# Fitting a nanobody to the flavin reductase RutF

The chemical problem at this site was to cover hydrophobic and aromatic side chains while satisfying the acidic and basic groups around them, since burying a charge without a partner is costly. The target was the NADH-FMN oxidoreductase RutF from Pseudomonadota, and the binder was a 116-residue nanobody. All structures and binding outcomes here came from computation, not experiment.

Target sequence: MTETFTPGAGRERALRTAFGSFATGVTVVTCRDEKGPLGFTANSFTSVSLDPPLLLWCPAITSPRHDPYVAAHRFSVHVLEADQSDLSERFAIDARDFQGVEWSEGPEGVPQLSRCLTRFDCRHFAAHGAGDHTIVLGLVEQVTHTPGVPLVFALGAYGRFDTNI

Starting nanobody: QVQLQESGGGLVQAGGSLRLSCAASGNGDDFAAMGWYRQAPGKEREFVAGILRSRTKYADSVKGRFTISRDNAKNTVYLQMNSLKPEDTAVYYCAAAVDPFDFDYWGQGTQVTVSS

A model of the two together, with the target as the first chain:
């Protein structure tokens, strides 16, 4: 049955479910602070512009990871492949869990994960407050792309893209 | 509204044990992940332990001494803290995530003080 409601008290779950009907990919965003490598699992990625080449993603203000990522001069956005839900869950639990992950240092020591569908290596472009999140814009300086099937998240669950017509 | 309520903090001598619990109320949601962070005075909040489904992860500083567990039916997470050290003194925060991306909900914290 169709449901209509006004967002507000007692309706947070309904709003979250409605947002989840929009299927997304899954990313891991990496940066480095004075304590070392950081990873952040996010599905808020959106492409923004081709010229200049811009993307965005949105860390929550309440996240302990928020301030390092907003302050970071550079970061890398890794679009995950269908088989990489374990990597997604790793950084969801622990931002610094790089032990046993294959990665190399990019510019300014930003971790570049060895395997993903697409990696966008970014310089900080701008950040804008947006309610309980910050919109972080990145200027894309380098792209590494490998053919494959993306990890999908929708309706509260992981999935994979099927290319049926 | 989702609310997280910690309990079980207090004062304990070095070498002692405490068990923290955190109950989630509101909405009736199943959480993909629950965990514990801590914050000592003048320091940033740091990860202590997390559980996602049946997987557990611990900060190196607590591995072998702390155990996280979860009651699936009650949306409650526990932290058993053994062999406590003065360095474990902090406010301990419960955290929960509806989706397996980042923790969305935070408790107000419970003080743990470990005396020499």
């Amino acid at each position: 049955m169709t449901e209509t409601f006004t967002p507000g008290a007692g309706r947070e779950r309904a709003l979250r479910t409605a947002f989840g009907s929009f299927a997304t990919g899954v990313t891991v965003v990496t940066c480095r602070d004075e304590k070392g490598p950081l990873g952040f699992t996010a599905n808020s990625f959106t492409s923004v512009s081709l010229d200049p080449p811009l993307l965005l993603w949105c860390p929550a203000i309440t996240s302990p990871r928020h301030d390092p990522y907003v302050a970071a001069h550079r970061f890398s956005v890794h679009v995950l492949e269908a088989d990489q839900s374990d990597l997604s869950e790793r950084f969801a639990i622990d931002a610094r869990d790089f032990q046993g992950v294959e990665w190399s240092e990019g510019p300014e020591g930003v971790p570049q994960l060895s395997r993903c569908l697409t990696r966008f290596d970014c310089r900080h472009f701008a950040a804008h407050g947006a309610g309980d999140h910050t919109i972080v814009l990145g200027l894309v300086e380098q792209v590494t792309h490998t053919p494959g099937v993306p990890l999908v998240f929708a309706l509260g669950a992981y999935g994979r893209f099927d290319t049926n017509i | 509204q989702v609310q997280l309520q910690e309990s079980g903090g207090g004062l304990v001598q070095a070498g002692g044990s405490l068990r923290l619990s955190c109950a989630a109320s509101g909405n009736g949601d199943d959480f993909a992940a629950m965990g514990w962070y801590r914050q000592a005075p003048g320091k940033e909040r740091e990860f202590v332990a997390g559980i996602l489904r049946s997987r557990t992860k611990y900060a190196d500083s607590v591995k072998g001494r702390f155990t996280i567990s979860r009651d699936n039916a009650k949306n409650t997470v526990y932290l058993q803290m053994n062999s406590l050290k003065p360095e474990d003194t902090a406010v301990y925060y419960c955290a929960a995530a509806v989706d397996p991306f980042d923790f969305d909900y935070w408790g107000q914290g419970t003080q743990v003080t470990v005396s020499s």

Numbering is sequential along each chain, not an antibody scheme, and residues belong to the binder unless marked as the target's. Each mutant was built on and compared with the reference, the best design up to that point.

## 1. F103Y

F103 in CDR3 only grazed target A92 and I93. Once it became tyrosine, the predicted interaction was strengthened, and this mutant became the reference. Y103 rested against target I93 and hydrogen-bonded to its backbone, so the added hydroxyl probably anchored a loose ring.

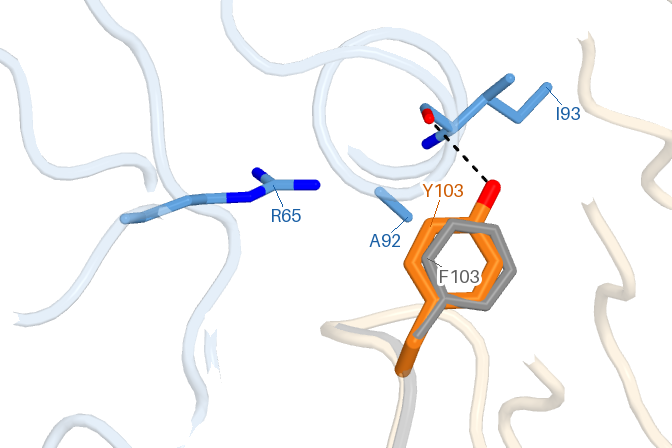
F103Y, with the old side chain gray, the new one orange, and target R65, A92 and I93 blue. In every panel, a dashed line is a polar contact in that particular model; some don't hold up in repeat predictions, and the text doesn't count them.

## 2. D30I

D30 in CDR1 had no lasting contact with the target. Following D30I, the modelled complex was about equally stable, and the reference stayed. Isoleucine found no partner either, which likely explained the indifference.

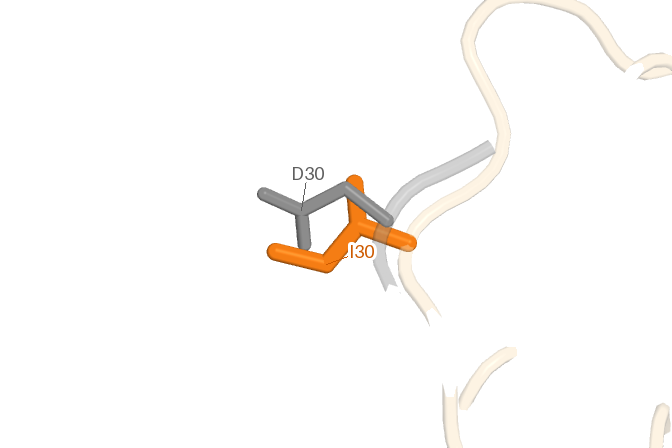
D30I, with no target residue near enough to draw.

## 3. D29M, R53E, D99G

D29 and R53 formed salt bridges with target R13 and E89, respectively, while D99 lay against target F153. The predicted verdict was an impaired binder. M29 still touched target R13 but could not pair with its charge, and E53 and G99 made no stable contacts. Any of these losses could have contributed.

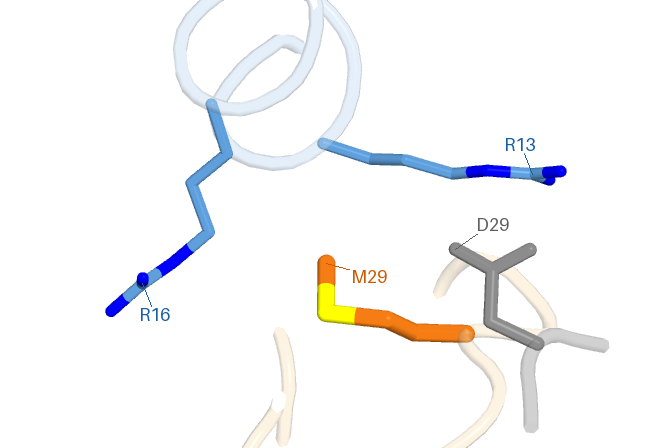
D29M beside target R13 and R16.

## 4. R53G, S54E, K57R

In CDR2, R53 paired with target E89, S54 had no partner, and K57 touched target D97 and bridged to target D94. Once these edits were made, predicted binding was roughly preserved, and the reference stood. G53 and E54 were unengaged, while R57 contacted target I93, D94 and D97, moving its salt bridge to the last. Either the R53 bridge mattered little or R57 compensated.

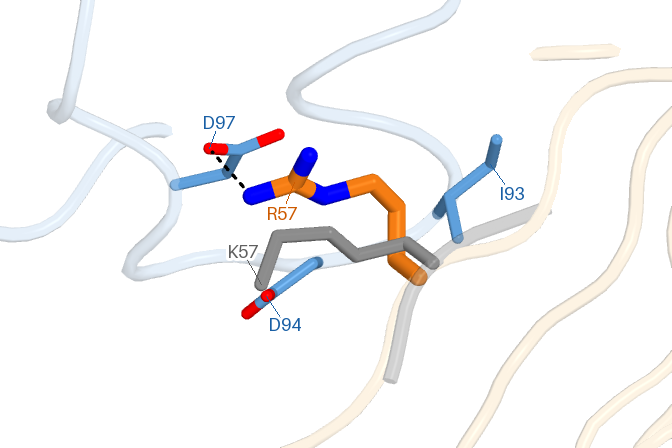
K57R beside target I93, D94 and D97.

## 5. Y103N

Y103 held target I93 through packing and a backbone hydrogen bond. Following Y103N, the complex was predicted to be far less stable. N103 merely brushed target R16 and H133, and D102 lost its salt bridge to target R65. Asparagine can hydrogen-bond, but it presumably lacked the ring's reach and surface.

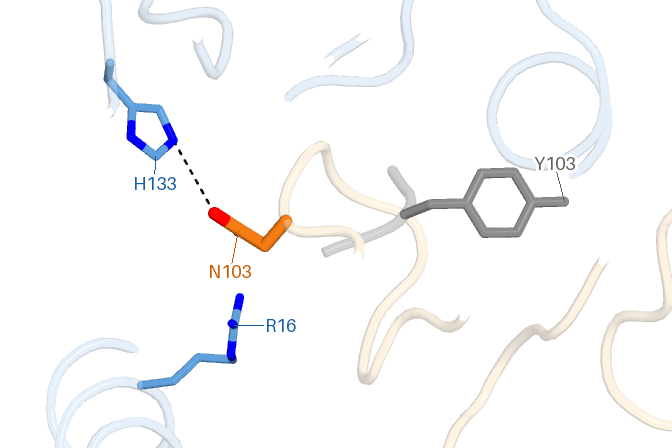
Y103N near target R16 and H133, with the old binder superimposed on the new pose.

## 6. A33L, V98D, D104E

A33 had no regular partner, V98 leaned on target R16, and D104 paired with that same arginine. The computed verdict was an improved binder, and all three edits joined Y103 in the reference. L33 reached target A92 and I93, D98 bridged to target R13 and R16, and E104 added packing to its salt bridge. Hydrophobic filling and charge pairing both plausibly helped, though no edit was tested alone.

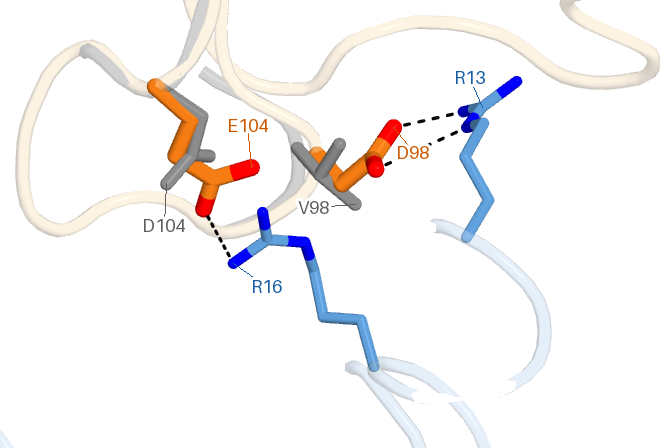
V98D and D104E beside target R13 and R16.

## 7. N27L, F101R, Y105R

N27 touched target R13, F101 nestled among target V26, T41, N43 and F153, and Y105 hydrogen-bonded to target R16. Once the edits were made, the modelled interaction was severely undermined. L27 lost contact, R101 hydrogen-bonded to target N43 but left target V26 and F153, and R105 sat near target R16. Lost hydrophobic packing and repulsion between arginines were both likely costs.

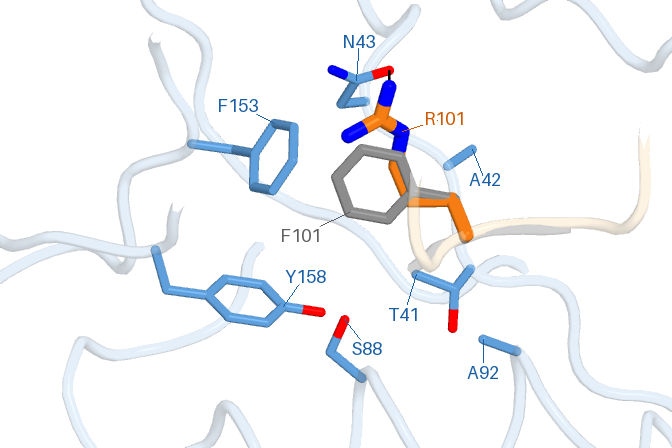
F101R among target T41, A42, N43, F153 and Y158.

## 8. D30E, D98E, Y103T

D30 skimmed target R13, D98 bridged target R13 and R16, and Y103 gripped target I93. Following these edits, predicted stability fell sharply. E30 had no partner, E98 kept only target R16, and T103 made glancing contact with target R16 and H133. The resemblance to Y103N suggested that losing the tyrosine was a major cause, without clearing the other edits.

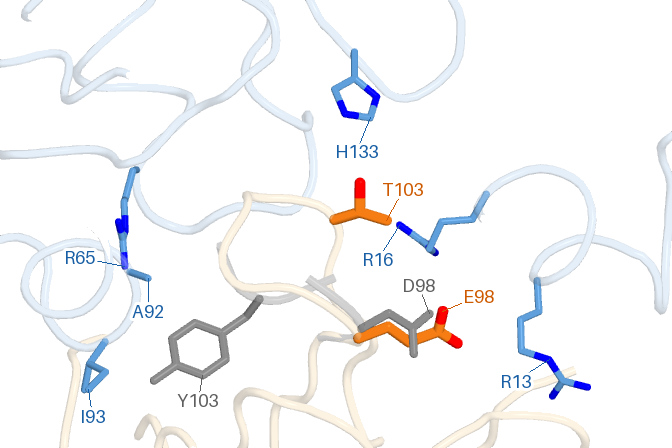
D98E and Y103T with target R13, R16, I93 and H133.

## 9. L52N, F101Y, Y103K

L52 covered target E89 and I93, F101 occupied the pocket by target V26 and F153, and Y103 bonded to the target I93 backbone. The prediction was a greatly impaired binder. The pose shifted, with N52, Y101 and K103 hydrogen-bonding to target E89, Y158 and T62, respectively. These new polar contacts apparently could not replace the original fit.

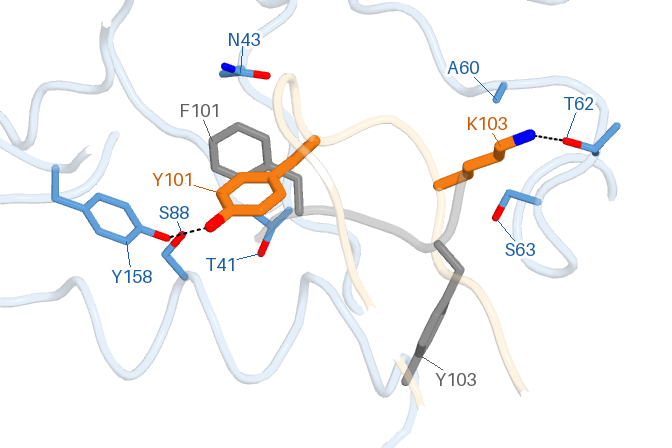
F101Y and Y103K with target T41, N43, T62, S63 and Y158.

## 10. L33F

L33 sat against target A92 and I93. Once it became phenylalanine, the predicted interaction was much weaker. F33 kept only target I93, P100 left target Y158, and D102 lost its bonds to target S63 and R65. The ring was probably too bulky to let CDR3 seat properly.

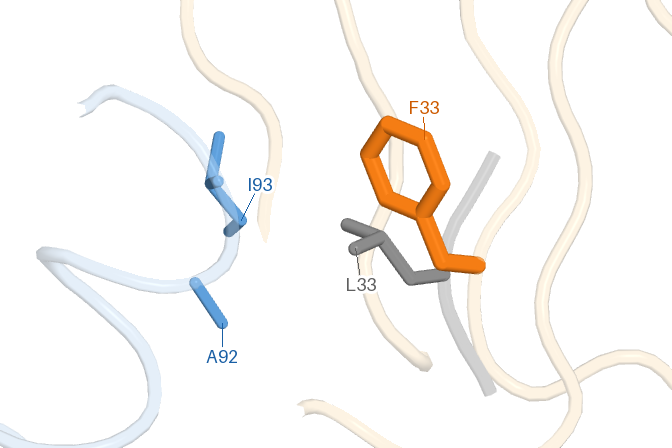
L33F beside target A92 and I93.

## 11. D29F, F31I, D99T

D29 and F31 now only brushed target R13, while D99 rested on target F153. Following these edits, the modelled complex was about as stable, so the reference was kept. F29 stayed marginal, I31 lost contact, and T99 just grazed target R16. A new salt bridge from D30 to target R13 may have offset small losses.

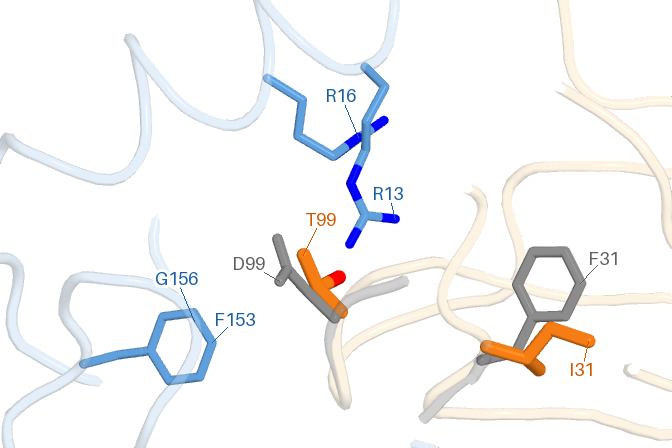
D99T and F31I with target R13, R16, F153 and G156.

## 12. F101V

The F101 ring spanned target V26, T41, N43 and F153. The computed verdict on valine was an impaired binder. Of those partners, V101 reached only target T41, suggesting that this pocket needed size as well as hydrophobicity.

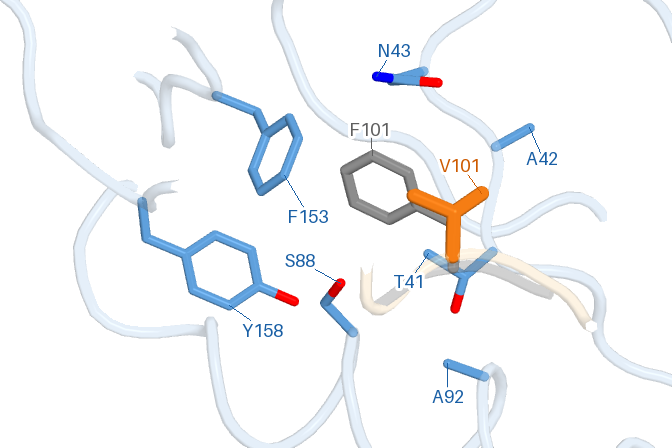
F101V among target T41, N43, F153 and Y158.

## 13. G50M, K57H, E104D

G50 scarcely reached target I93, K57 lay across target I93, D94 and D97, and E104 paired with target R16. Once the edits were made, predicted binding was badly undermined. D104 kept its bridge, but H57 lost both acidic partners. M50 pressed on target I93 while L33 lost its hold there, so crowding may have compounded the missing lysine charge.

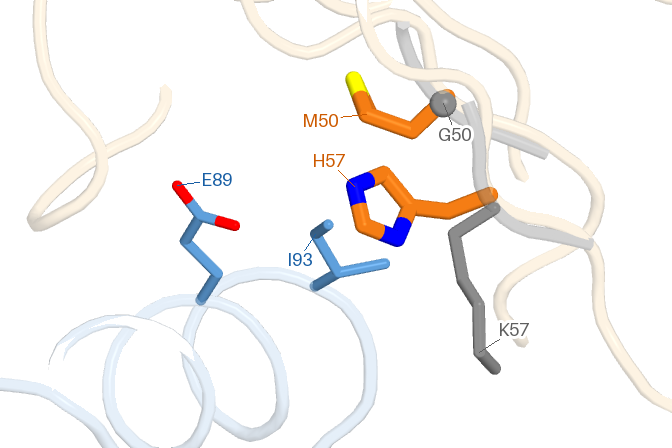
K57H and G50M near target E89 and I93, with the old binder superimposed on the new pose.

## 14. R53S

R53 formed a salt bridge with target E89. Following R53S, the complex was predicted to be about equally stable, and the reference was unchanged. S53 made no lasting contact, so the bridge seemed dispensable, perhaps because water competed for those charges. This agreed with mutant 4, although the charge reversal in mutant 3 might still have been costly.

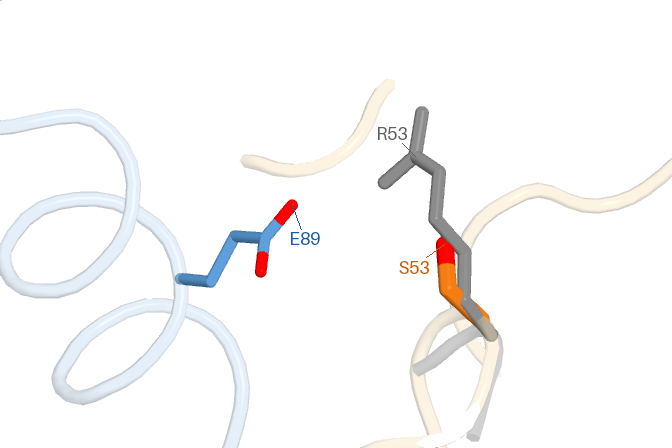
R53S beside target E89.

## 15. G28N, D30S, L33V

G28 and D30 lightly touched target R13, and L33 covered target A92 and I93. The predicted verdict was a roughly equivalent binder, which was not carried forward. N28 had no partner, S30 remained peripheral, and V33 kept target I93. With D98 and D102 gaining some packing, a smaller aliphatic residue seemed tolerable at position 33.

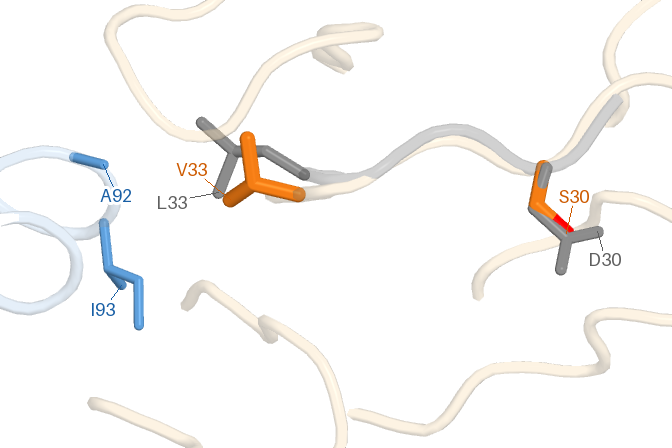
L33V and D30S with target A92 and I93.

## 16. G26R, L52N, Y105K

G26 was unengaged, L52 lay on target E89 and I93, and Y105 hydrogen-bonded to target R16. Once these edits were made, the modelled interaction was weakened. R26 hardly reached target G10, N52 kept only target I93, and K105 bridged to target E12 but sat near target R16. Repulsion or the lost leucine packing may have outweighed the new bridge.

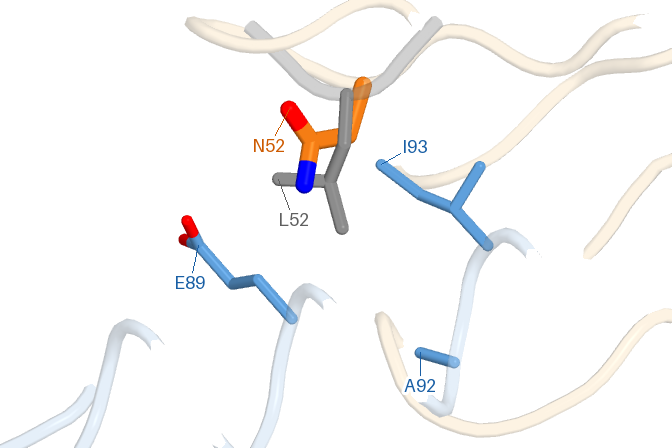
L52N beside target E89, A92 and I93.

## What this target wants from a binder

The best design overall was mutant 6, which carried A33L, V98D, F103Y and D104E. It was predicted to bind better than the start, with a confidently modelled interface.

Final sequence: QVQLQESGGGLVQAGGSLRLSCAASGNGDDFALMGWYRQAPGKEREFVAGILRSRTKYADSVKGRFTISRDNAKNTVYLQMNSLKPEDTAVYYCAAADDPFDYEYWGQGTQVTVSS

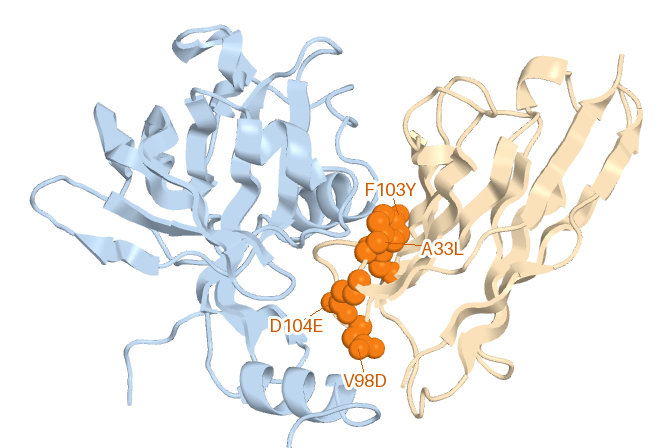
The final complex, with the target pale blue, the binder pale orange, and side chains that differ from the start as orange spheres.

The predictions favored aromatic anchors in CDR3: phenylalanine at 101 for the pocket around target V26 and F153, and tyrosine at 103 for target I93 and its backbone. Single edits supported both. Grouped edits pointed to a modest aliphatic residue at 33 and acids at 98 and 104, facing the target's R13 and R16 patch. More tentatively, they favored keeping leucine at 52 and a positive charge at 57, near target D94 and D97.

Positions 30 and 53 tolerated neutral replacements. The predictions argued against shrinking either anchor or putting phenylalanine at 33. Positive charge at 101 or 105 and bulk at 50 also looked unfavorable, though these were only seen alongside other edits.